Mutations in a nanobody designed against Csm2

The target is Csm2, a protein of type III-A CRISPR systems, here from the bacterial candidate phyla. Its binding site comprises a stretch running from a helix through a short strand to a proline, a second helix, and a nearby loop.

Target sequence: MITKIGFNAVEVQNAAAEYEKVELPKEYRELMDGISRIMSPFVDMSDMAIRGFIFRAIIEWQKRKNKKVAIVLDLSPQERQQMMKQGLDILQEMLAKILKTPSDKQKLQKAVDMAYSAYLHKLMPKKS

Starting nanobody: QVQLVESGGGLVQAGGSLRLSCAVSGRTSSVESMGWFRQAPGKEREFVAGIIKSFDIYYVADSAKGRFTISRDNAKNSVYLQMDSLKPEDTALYYCAASDRMLFSGRPDPDKYDYWGQGTQVTVSS

Backbone model:
């Protein structure tokens, strides 16, 4: 039995509410599904909230790259892998800032590392 | 609940410029996505450019990249399409559209937009 990592409740609620308004292409929805499923056992938040933070991390990644187009267009395979690596690092940054228990940062990093490893080894859950 | 009124269309020679405006009224705070579509005679409605309010993200269809720029004036609840280097193939009825959802897509489907204007005609002569 593993105690899930706790986060600031208001920030979790805000991320979930924001993501409810988001419409992504199928490929990115599937990516979100995969990451969310890997992280869900470790974090005390809904799937909607997990996806909300992943989405914010992708948007922040895009801003750091000075991209003018939506996140789902025209990424080369190399750019997609870069987005995954750097986006998950940003996700770690964002979630670490809202931890209820600061010492959980290491557990959070392990969860993020598992998601990246699953992506690299193509072990992300797939539908159909 | 949301009303959209386009303006700024007209006749222009190839190589010229036009700026389209879309005024938004009604429940404007609920609008998260806005876009420009166009429809030439005998063709299906196609996406031209879009904006996502909450993240200040702009995107433009491949056919318009480098020539068209979309922008927004938050204070006036208006969206603009600056069209430069116009070509005869840009001739179409141009529509403003809006949605309460944040629509992230390279080719946003017209069916994802809930509110539509009446359109403004752009005609580009050779």
């Amino acid at each position: 039995m593993i105690t899930k990592i706790g986060f600031n409740a208001v920030e979790v609620q805000n991320a979930a509410a924001e993501y409810e308004k988001v419409e992504l292409p199928k490929e990115y929805r599937e990516l979100m599904d995969g990451i969310s499923r890997i992280m869900s056992p470790f974090v005390d938040m809904s799937d909607m909230a997990i996806r909300g933070f992943i989405f914010r991390a992708i948007i922040e990644w895009q801003k750091r790259k000075n991209k003018k187009v939506a996140i789902v267009l025209d990424l080369s395979p190399q750019e997609r892998q870069q987005m995954m690596k750097q986006g998950l690092d940003i996700l770690q940054e964002m979630l670490a800032k809202i931890l209820k228990t600061p010492s959980d940062k290491q557990k959070l990093q392990k969860a993020v590392d598992m998601a990246y490893s699953a992506y690299l080894h193509k072990l992300m859950p797939k539908k159909s | 609940q949301v009303q959209l009124v386009e303006s700024g269309g007209g006749l222009v020679q190839a190589g010229g410029s036009l700026r389209l405006s879309c005024a938004v009224s009604g429940r404007t705070s609920s609008v998260e996505s806005m876009g420009w579509f166009r429809q030439a005679p005998g063709k299906e409605r196609e996406f031209v450019a879009g904006i996502i309010k909450s993240f200040d993200i702009y995107y433009v269809a491949d056919s318009a990249k480098g020539r068209f720029t979309i922008s927004r004036d938050n204070a006036k609840n208006s969206v603009y399409l600056q069209m430069d280097s116009l070509k005869p193939e840009d001739t179409a009825l141009y529509y403003c559209a809006a949605s309460d959802r944040m629509l992230f897509s390279g080719r946003p489907d017209p069916d994802k937009y809930d509110y539509w204007g009446q359109g403004t005609q752009v005609t580009v002569s050779s």

Both chains are numbered sequentially, without an antibody numbering scheme. All structures and changes in binding come from prediction, not from experiment. Each mutant is compared with the template, the best design up to that point, and mutations are carried forward only where stated.

Changing glutamate 32 to aspartate in CDR1 has a negative predicted effect. Glu32 lies against target Lys21 and forms a salt bridge with it, whereas the mutant cannot be placed reliably on the target. Aspartate keeps the charge but may be too short for this pairing.

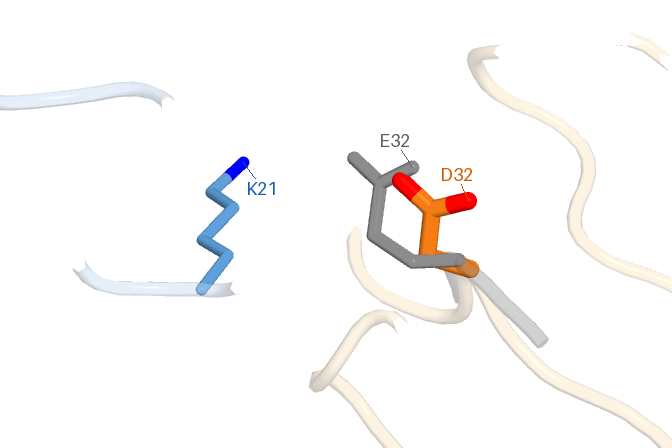
Glutamate 32 to aspartate beside target Lys21, with the old side chain in gray, the new one in orange and target residues in blue. Each close-up shows one of several predicted models, with close polar atoms joined by dashes; the discussion ignores those that don't recur across predictions.

Mutating methionine 102 to glycine in CDR3 puts the design far behind in the prediction. Met102 makes backbone hydrogen bonds with target Lys21 and Glu23 and rests against Lys21 and Val22. The mutant has no dependable binding mode, plausibly because glycine removes the side-chain packing and loosens the backbone.

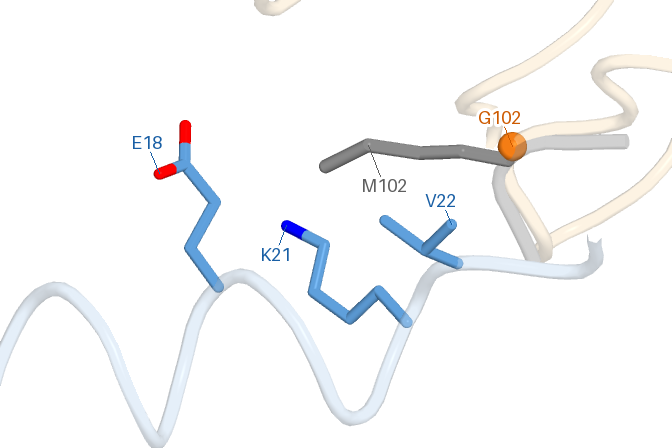
Methionine 102 to glycine, with target Glu18, Lys21 and Val22.

The CDR2 mutation tyrosine 58 to glutamate leaves predicted binding about level. Tyr58 only grazes target Lys68 and Val69, and glutamate grazes Lys68 alone, while binder Ile57 picks up Val69. No salt bridge to the lysine appears, and the side chain seems to matter little in this template.

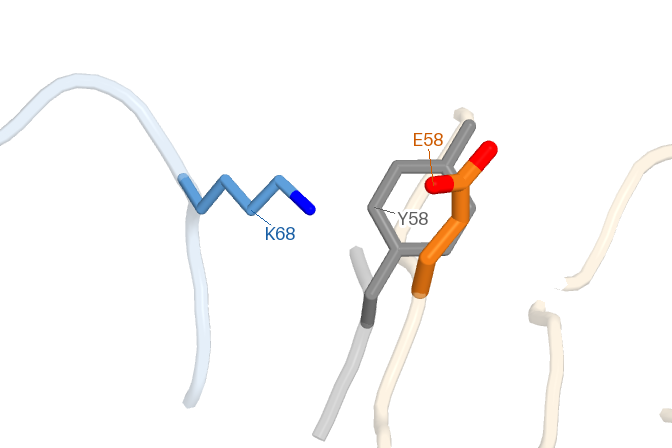
Tyrosine 58 to glutamate, with target Lys68.

Methionine 102 to tyrosine is disfavored by the calculation. The position of the nanobody becomes uncertain, so the methionine's contacts along target Lys21 to Glu23 have no clear replacement. A rigid ring may fit this space less well than a flexible hydrophobic chain.

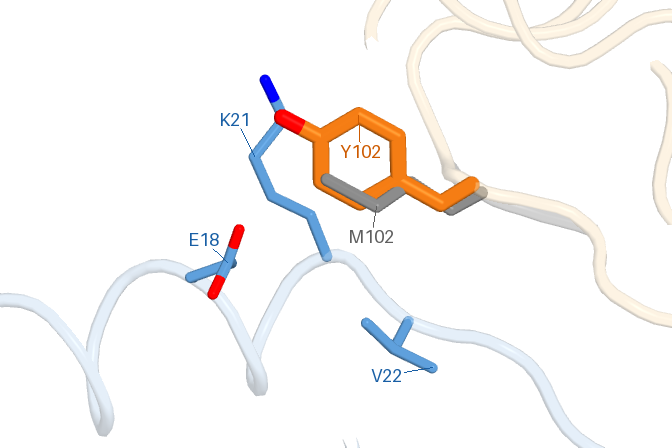
Methionine 102 to tyrosine, with target Glu18, Lys21 and Val22.

With tyrosine 58 to leucine, the design comes out about even in the prediction. Leucine brushes target Lys68 and Val69, as tyrosine does, and also Ala70. Such marginal contacts apparently give a hydrophobic side chain little to gain.

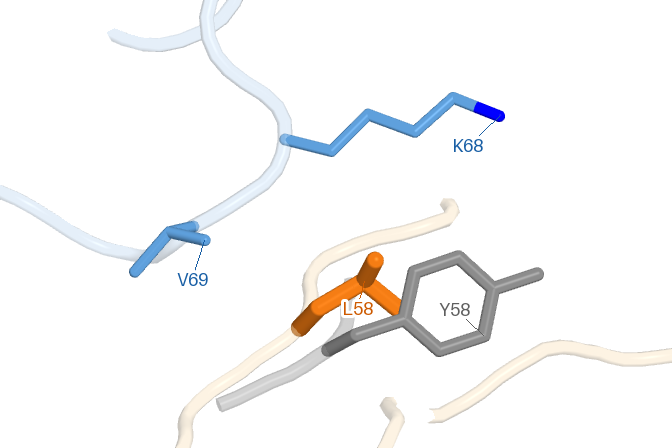
Tyrosine 58 to leucine, with target Lys68 and Val69.

The methionine 102 to alanine mutant is expected to be a weaker binder. No reliable arrangement with the target emerges, and a methyl group is unlikely to cover target Lys21 and Val22 as methionine does. Since both smaller and bulkier replacements fall behind, length and flexibility probably count together here.

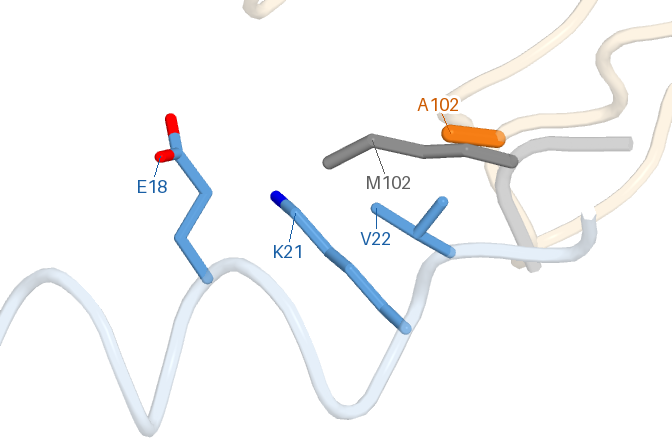
Methionine 102 to alanine, with target Glu18, Lys21 and Val22.

Lysine 53 to leucine, in CDR2, is favored by the calculation and enters the template. Neither residue keeps a stable contact with the target. Elsewhere, binder Tyr58 gains backbone hydrogen bonds to target Lys68 and Ala70, and Met102 shifts its packing from target Lys21 to Phe55. Binder Phe55 loses target Glu18, and Phe104 loses Val22. The benefit seems indirect, perhaps arising from how CDR2 settles against the target loop.

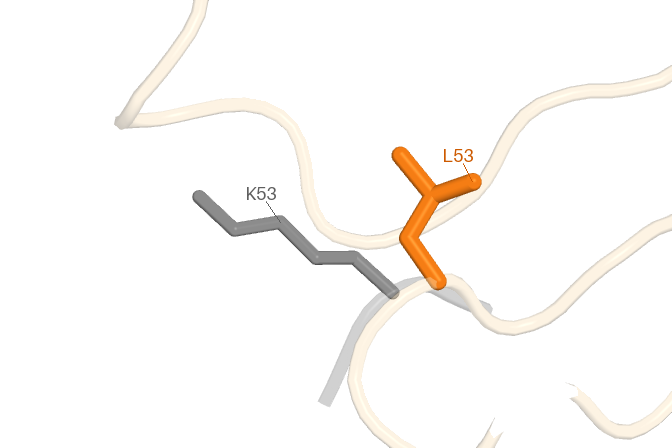
Lysine 53 to leucine, with no target residue near enough to be drawn.

For serine 105 to proline in CDR3, the predicted effect is strongly negative. Ser105 has only slight contact with target Pro25 and Leu73, yet the mutant's placement is unresolved. Proline restricts the backbone and may distort the neighboring binder residues that pair with the target strand.

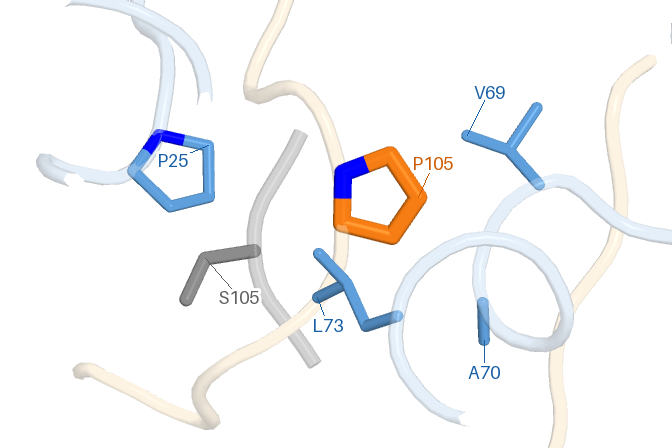
Serine 105 to proline, with target Pro25, Val69, Ala70 and Leu73.

A double mutant, aspartate 56 to lysine in CDR2 with lysine 112 to tyrosine in CDR3, comes out far behind in the prediction. In the template, Asp56 just reaches target Lys68, and Lys112 forms a salt bridge with target Glu23. The mutant yields no trustworthy complex. Repulsion near Lys68 and loss of the bridge are both plausible causes, but they cannot be separated.

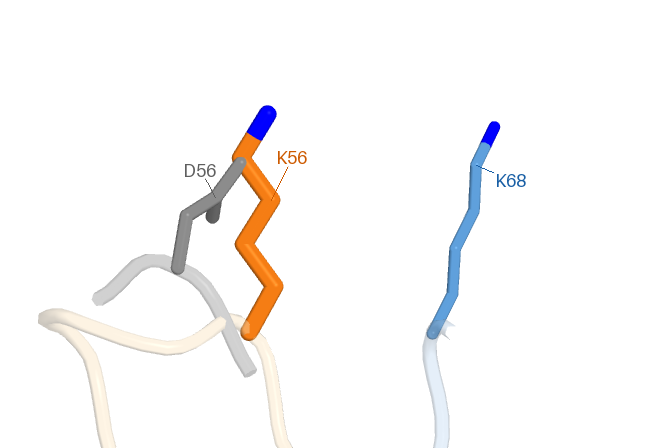
Aspartate 56 to lysine, with target Lys68.

Phenylalanine 104 to leucine, in CDR3, is expected to give a much weaker binder. Phe104 hydrogen-bonds through its backbone to target Glu23 and sits against Leu24, Phe55 and Ile59. Leucine retains Leu24 and Phe55 and adds Leu73, but loses Ile59 and the hydrogen bond. This hydrophobic patch appears to need the breadth of an aromatic ring.

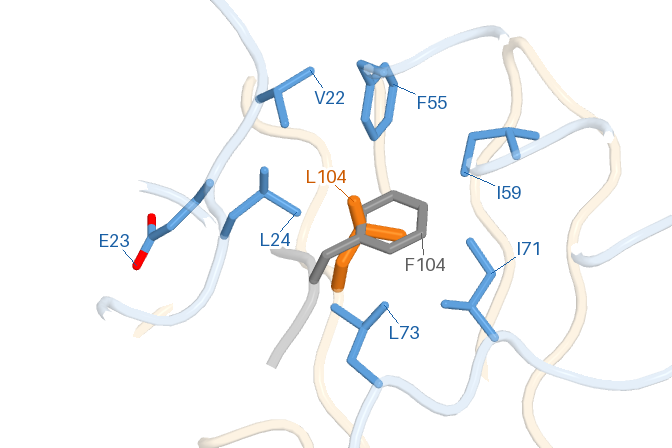
Phenylalanine 104 to leucine, with target Val22, Glu23, Leu24, Phe55, Ile59, Ile71 and Leu73.

The calculation strongly disfavors aspartate 56 to alanine. The slight contact with target Lys68 disappears, along with binder Tyr58's hydrogen bond to Ala70 and the packing of Arg101 on Lys21 and Met102 on target Phe55. Phe104 regains Val22. The aspartate's own contact hardly explains so large an effect, although its charge may help hold CDR2 near Lys68.

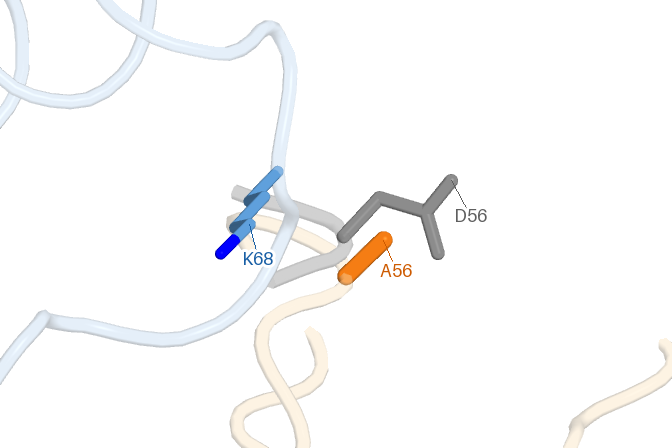
Aspartate 56 to alanine, with target Lys68.

Tyrosine 58 to isoleucine comes out behind in the prediction. In this template, Tyr58 lies against target Lys68 and Val69 and makes backbone hydrogen bonds with Lys68 and Ala70. Isoleucine keeps only the bond to Lys68; binder Ile57 also loses target Ile59, while Phe104 gains Val22. The position may be more sensitive now that it engages the loop closely, though the earlier substitutions were not retested.

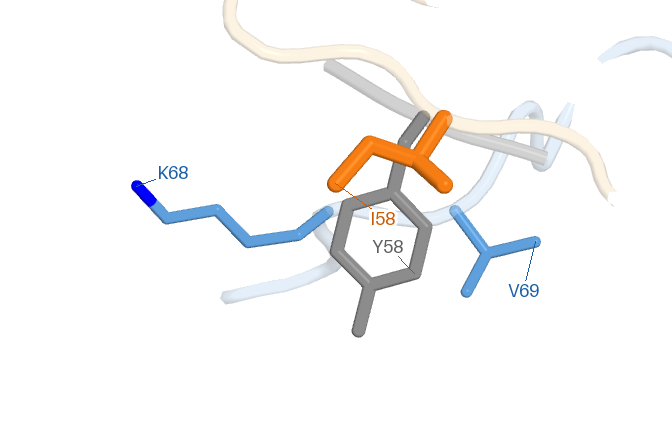
Tyrosine 58 to isoleucine, with target Lys68 and Val69.

Combining isoleucine 57 to threonine in CDR2 with arginine 101 to histidine in CDR3 has a large negative predicted effect. Threonine keeps target Ala70 but trades Ile59 for Val69. Histidine still lies against target Lys21 and Glu23 but lacks the arginine's salt bridge to Glu23, and binder Tyr58 loses its bond to Ala70. Reduced hydrophobic packing and the missing charge could each contribute.

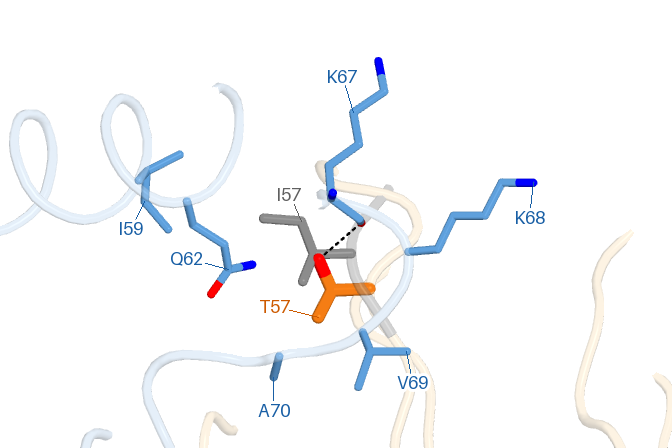
Isoleucine 57 to threonine, with target Ile59, Gln62, Lys67, Lys68, Val69 and Ala70.

The CDR2 mutant phenylalanine 55 to tyrosine is expected to be a stronger binder and becomes the template. The ring stays against target Phe55 and Ile59, and the added hydroxyl can account for a new hydrogen bond to target Glu18. Tyrosine seems well suited to a spot where hydrophobic surface borders an acidic residue.

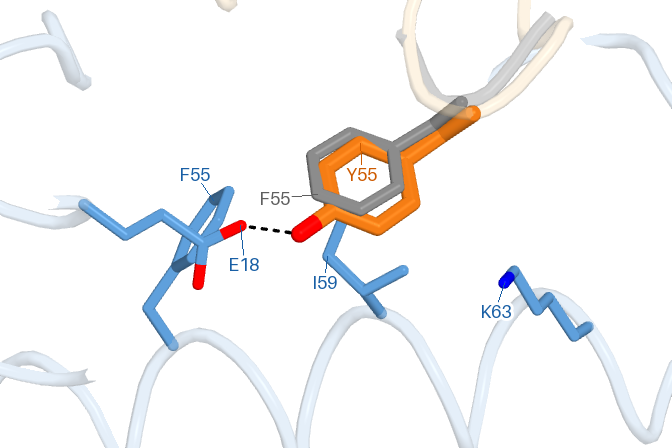
Phenylalanine 55 to tyrosine, with target Glu18, Phe55, Ile59 and Lys63.

Shortening isoleucine 57 to valine is disfavored by the calculation. Ile57 touches target Ile59, Gln62 and Ala70, whereas valine reaches only Ala70. Binder Asp56 loses a salt bridge it makes with Lys68 in this template, and Tyr58 loses both its Val69 contact and its bond to Ala70, although Phe104 gains Val22. The longer side chain probably bridges the target's helix and loop, steadying the surrounding CDR2 residues.

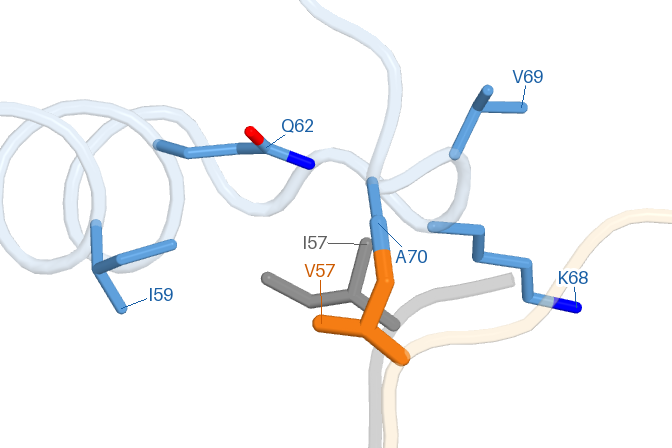
Isoleucine 57 to valine, with target Ile59, Gln62, Lys68, Val69 and Ala70.

Tyrosine 59 to phenylalanine in CDR2, together with serine 105 to aspartate in CDR3, comes out ahead in the prediction, and both enter the template. Phe59 keeps the tyrosine's contacts with target Ala70 and Leu73, while Asp105 settles against Pro25 where serine only skimmed Leu73. Binder Tyr55, Arg101 and Phe104 add packing with target Glu18, Glu23 and Val72, respectively. The fit appears closer overall, but neither mutation can be credited alone.

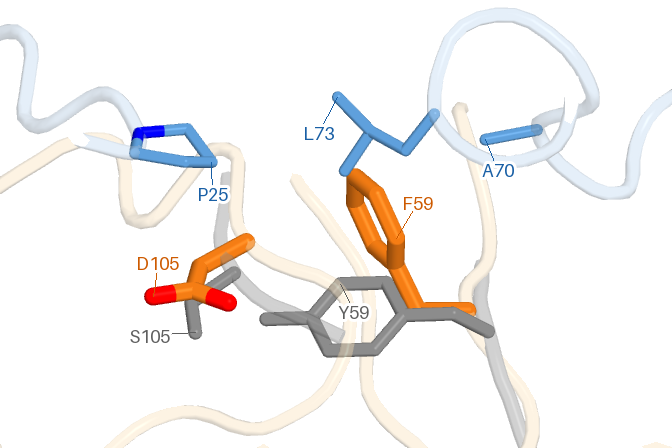
Tyrosine 59 to phenylalanine and serine 105 to aspartate, with target Pro25, Ala70 and Leu73.

Pairing phenylalanine 104 to tyrosine with aspartate 105 to glutamate makes little predicted difference. Tyr104 preserves the backbone bond to target Glu23 and the contacts with Leu24, Phe55, Ile59, Val72 and Leu73. Glu105 gives up Pro25 and brings its negative charge close to Glu23. The patch seems to accept either ring, though opposing effects of the two mutations could be hidden.

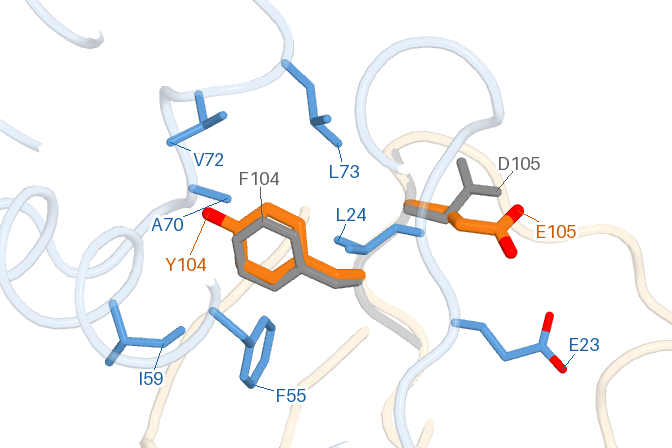
Phenylalanine 104 to tyrosine and aspartate 105 to glutamate, with target Glu23, Leu24, Phe55, Ile59, Ala70, Val72 and Leu73.

Phenylalanine 104 to threonine falls far behind in the prediction. Threonine keeps target Leu24, Phe55 and the backbone bond to Glu23, adding another hydrogen bond to that backbone and a contact with Ile71. However, it loses Ile59, Val72 and Leu73. Binder Tyr58 and Phe59 also lose Val69 and Leu73, respectively, and framework Lys65 loses its salt bridge to target Asp74. An extra hydrogen bond apparently cannot replace the buried ring.

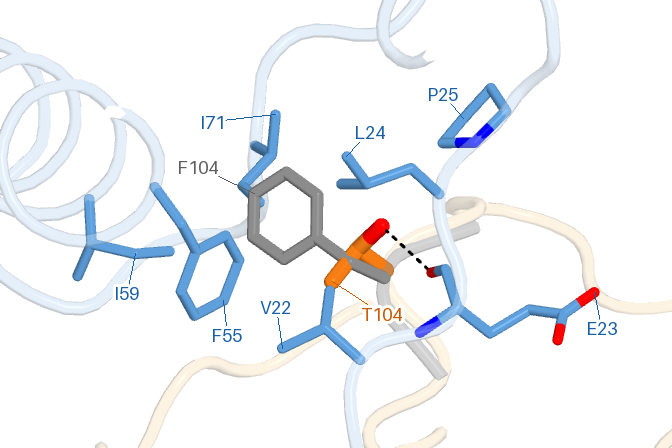
Phenylalanine 104 to threonine, with target Val22, Glu23, Leu24, Pro25, Phe55, Ile59 and Ile71.

The best design carries lysine 53 to leucine, phenylalanine 55 to tyrosine, tyrosine 59 to phenylalanine and serine 105 to aspartate. It comes out far ahead of the starting nanobody in the prediction, and its interface is modelled with confidence.

Final nanobody: QVQLVESGGGLVQAGGSLRLSCAVSGRTSSVESMGWFRQAPGKEREFVAGIILSYDIYFVADSAKGRFTISRDNAKNSVYLQMDSLKPEDTALYYCAASDRMLFDGRPDPDKYDYWGQGTQVTVSS

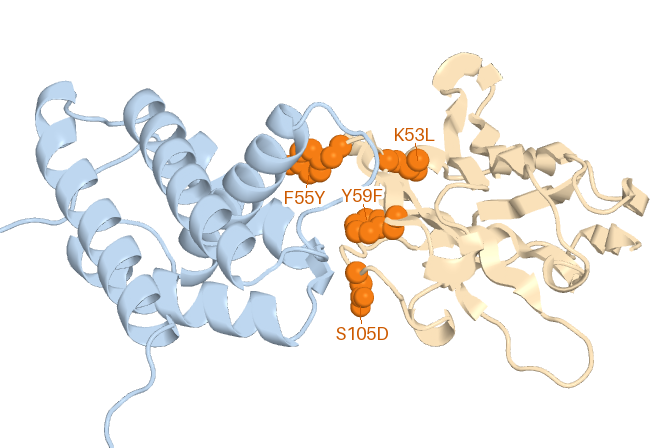
The final complex, with the target in pale blue, the nanobody in pale orange and side chains that differ from the start as orange spheres.

For this target, the predictions favor a CDR3 that pairs its backbone with Lys21 and Glu23, with methionine at binder position 102 and an aromatic ring at 104 covering the patch around target Leu24, Phe55 and Ile59. In CDR2 they favor Tyr55 beside target Glu18, Ile57 between helix and loop, and Tyr58 hydrogen-bonded along that loop, with Leu53 helping indirectly. Phe59 and Asp105 are favored as a pair.

The favored charges complement the target's: binder Glu32 faces Lys21, Asp56 lies near Lys68, and Arg101 and Lys112 face Glu23, although the last two were changed only in double mutants. The predictions argue against shorter side chains at binder positions 32, 56, 57 and 102, tyrosine at 102, isoleucine at 58, loss of the ring at 104 and proline at 105.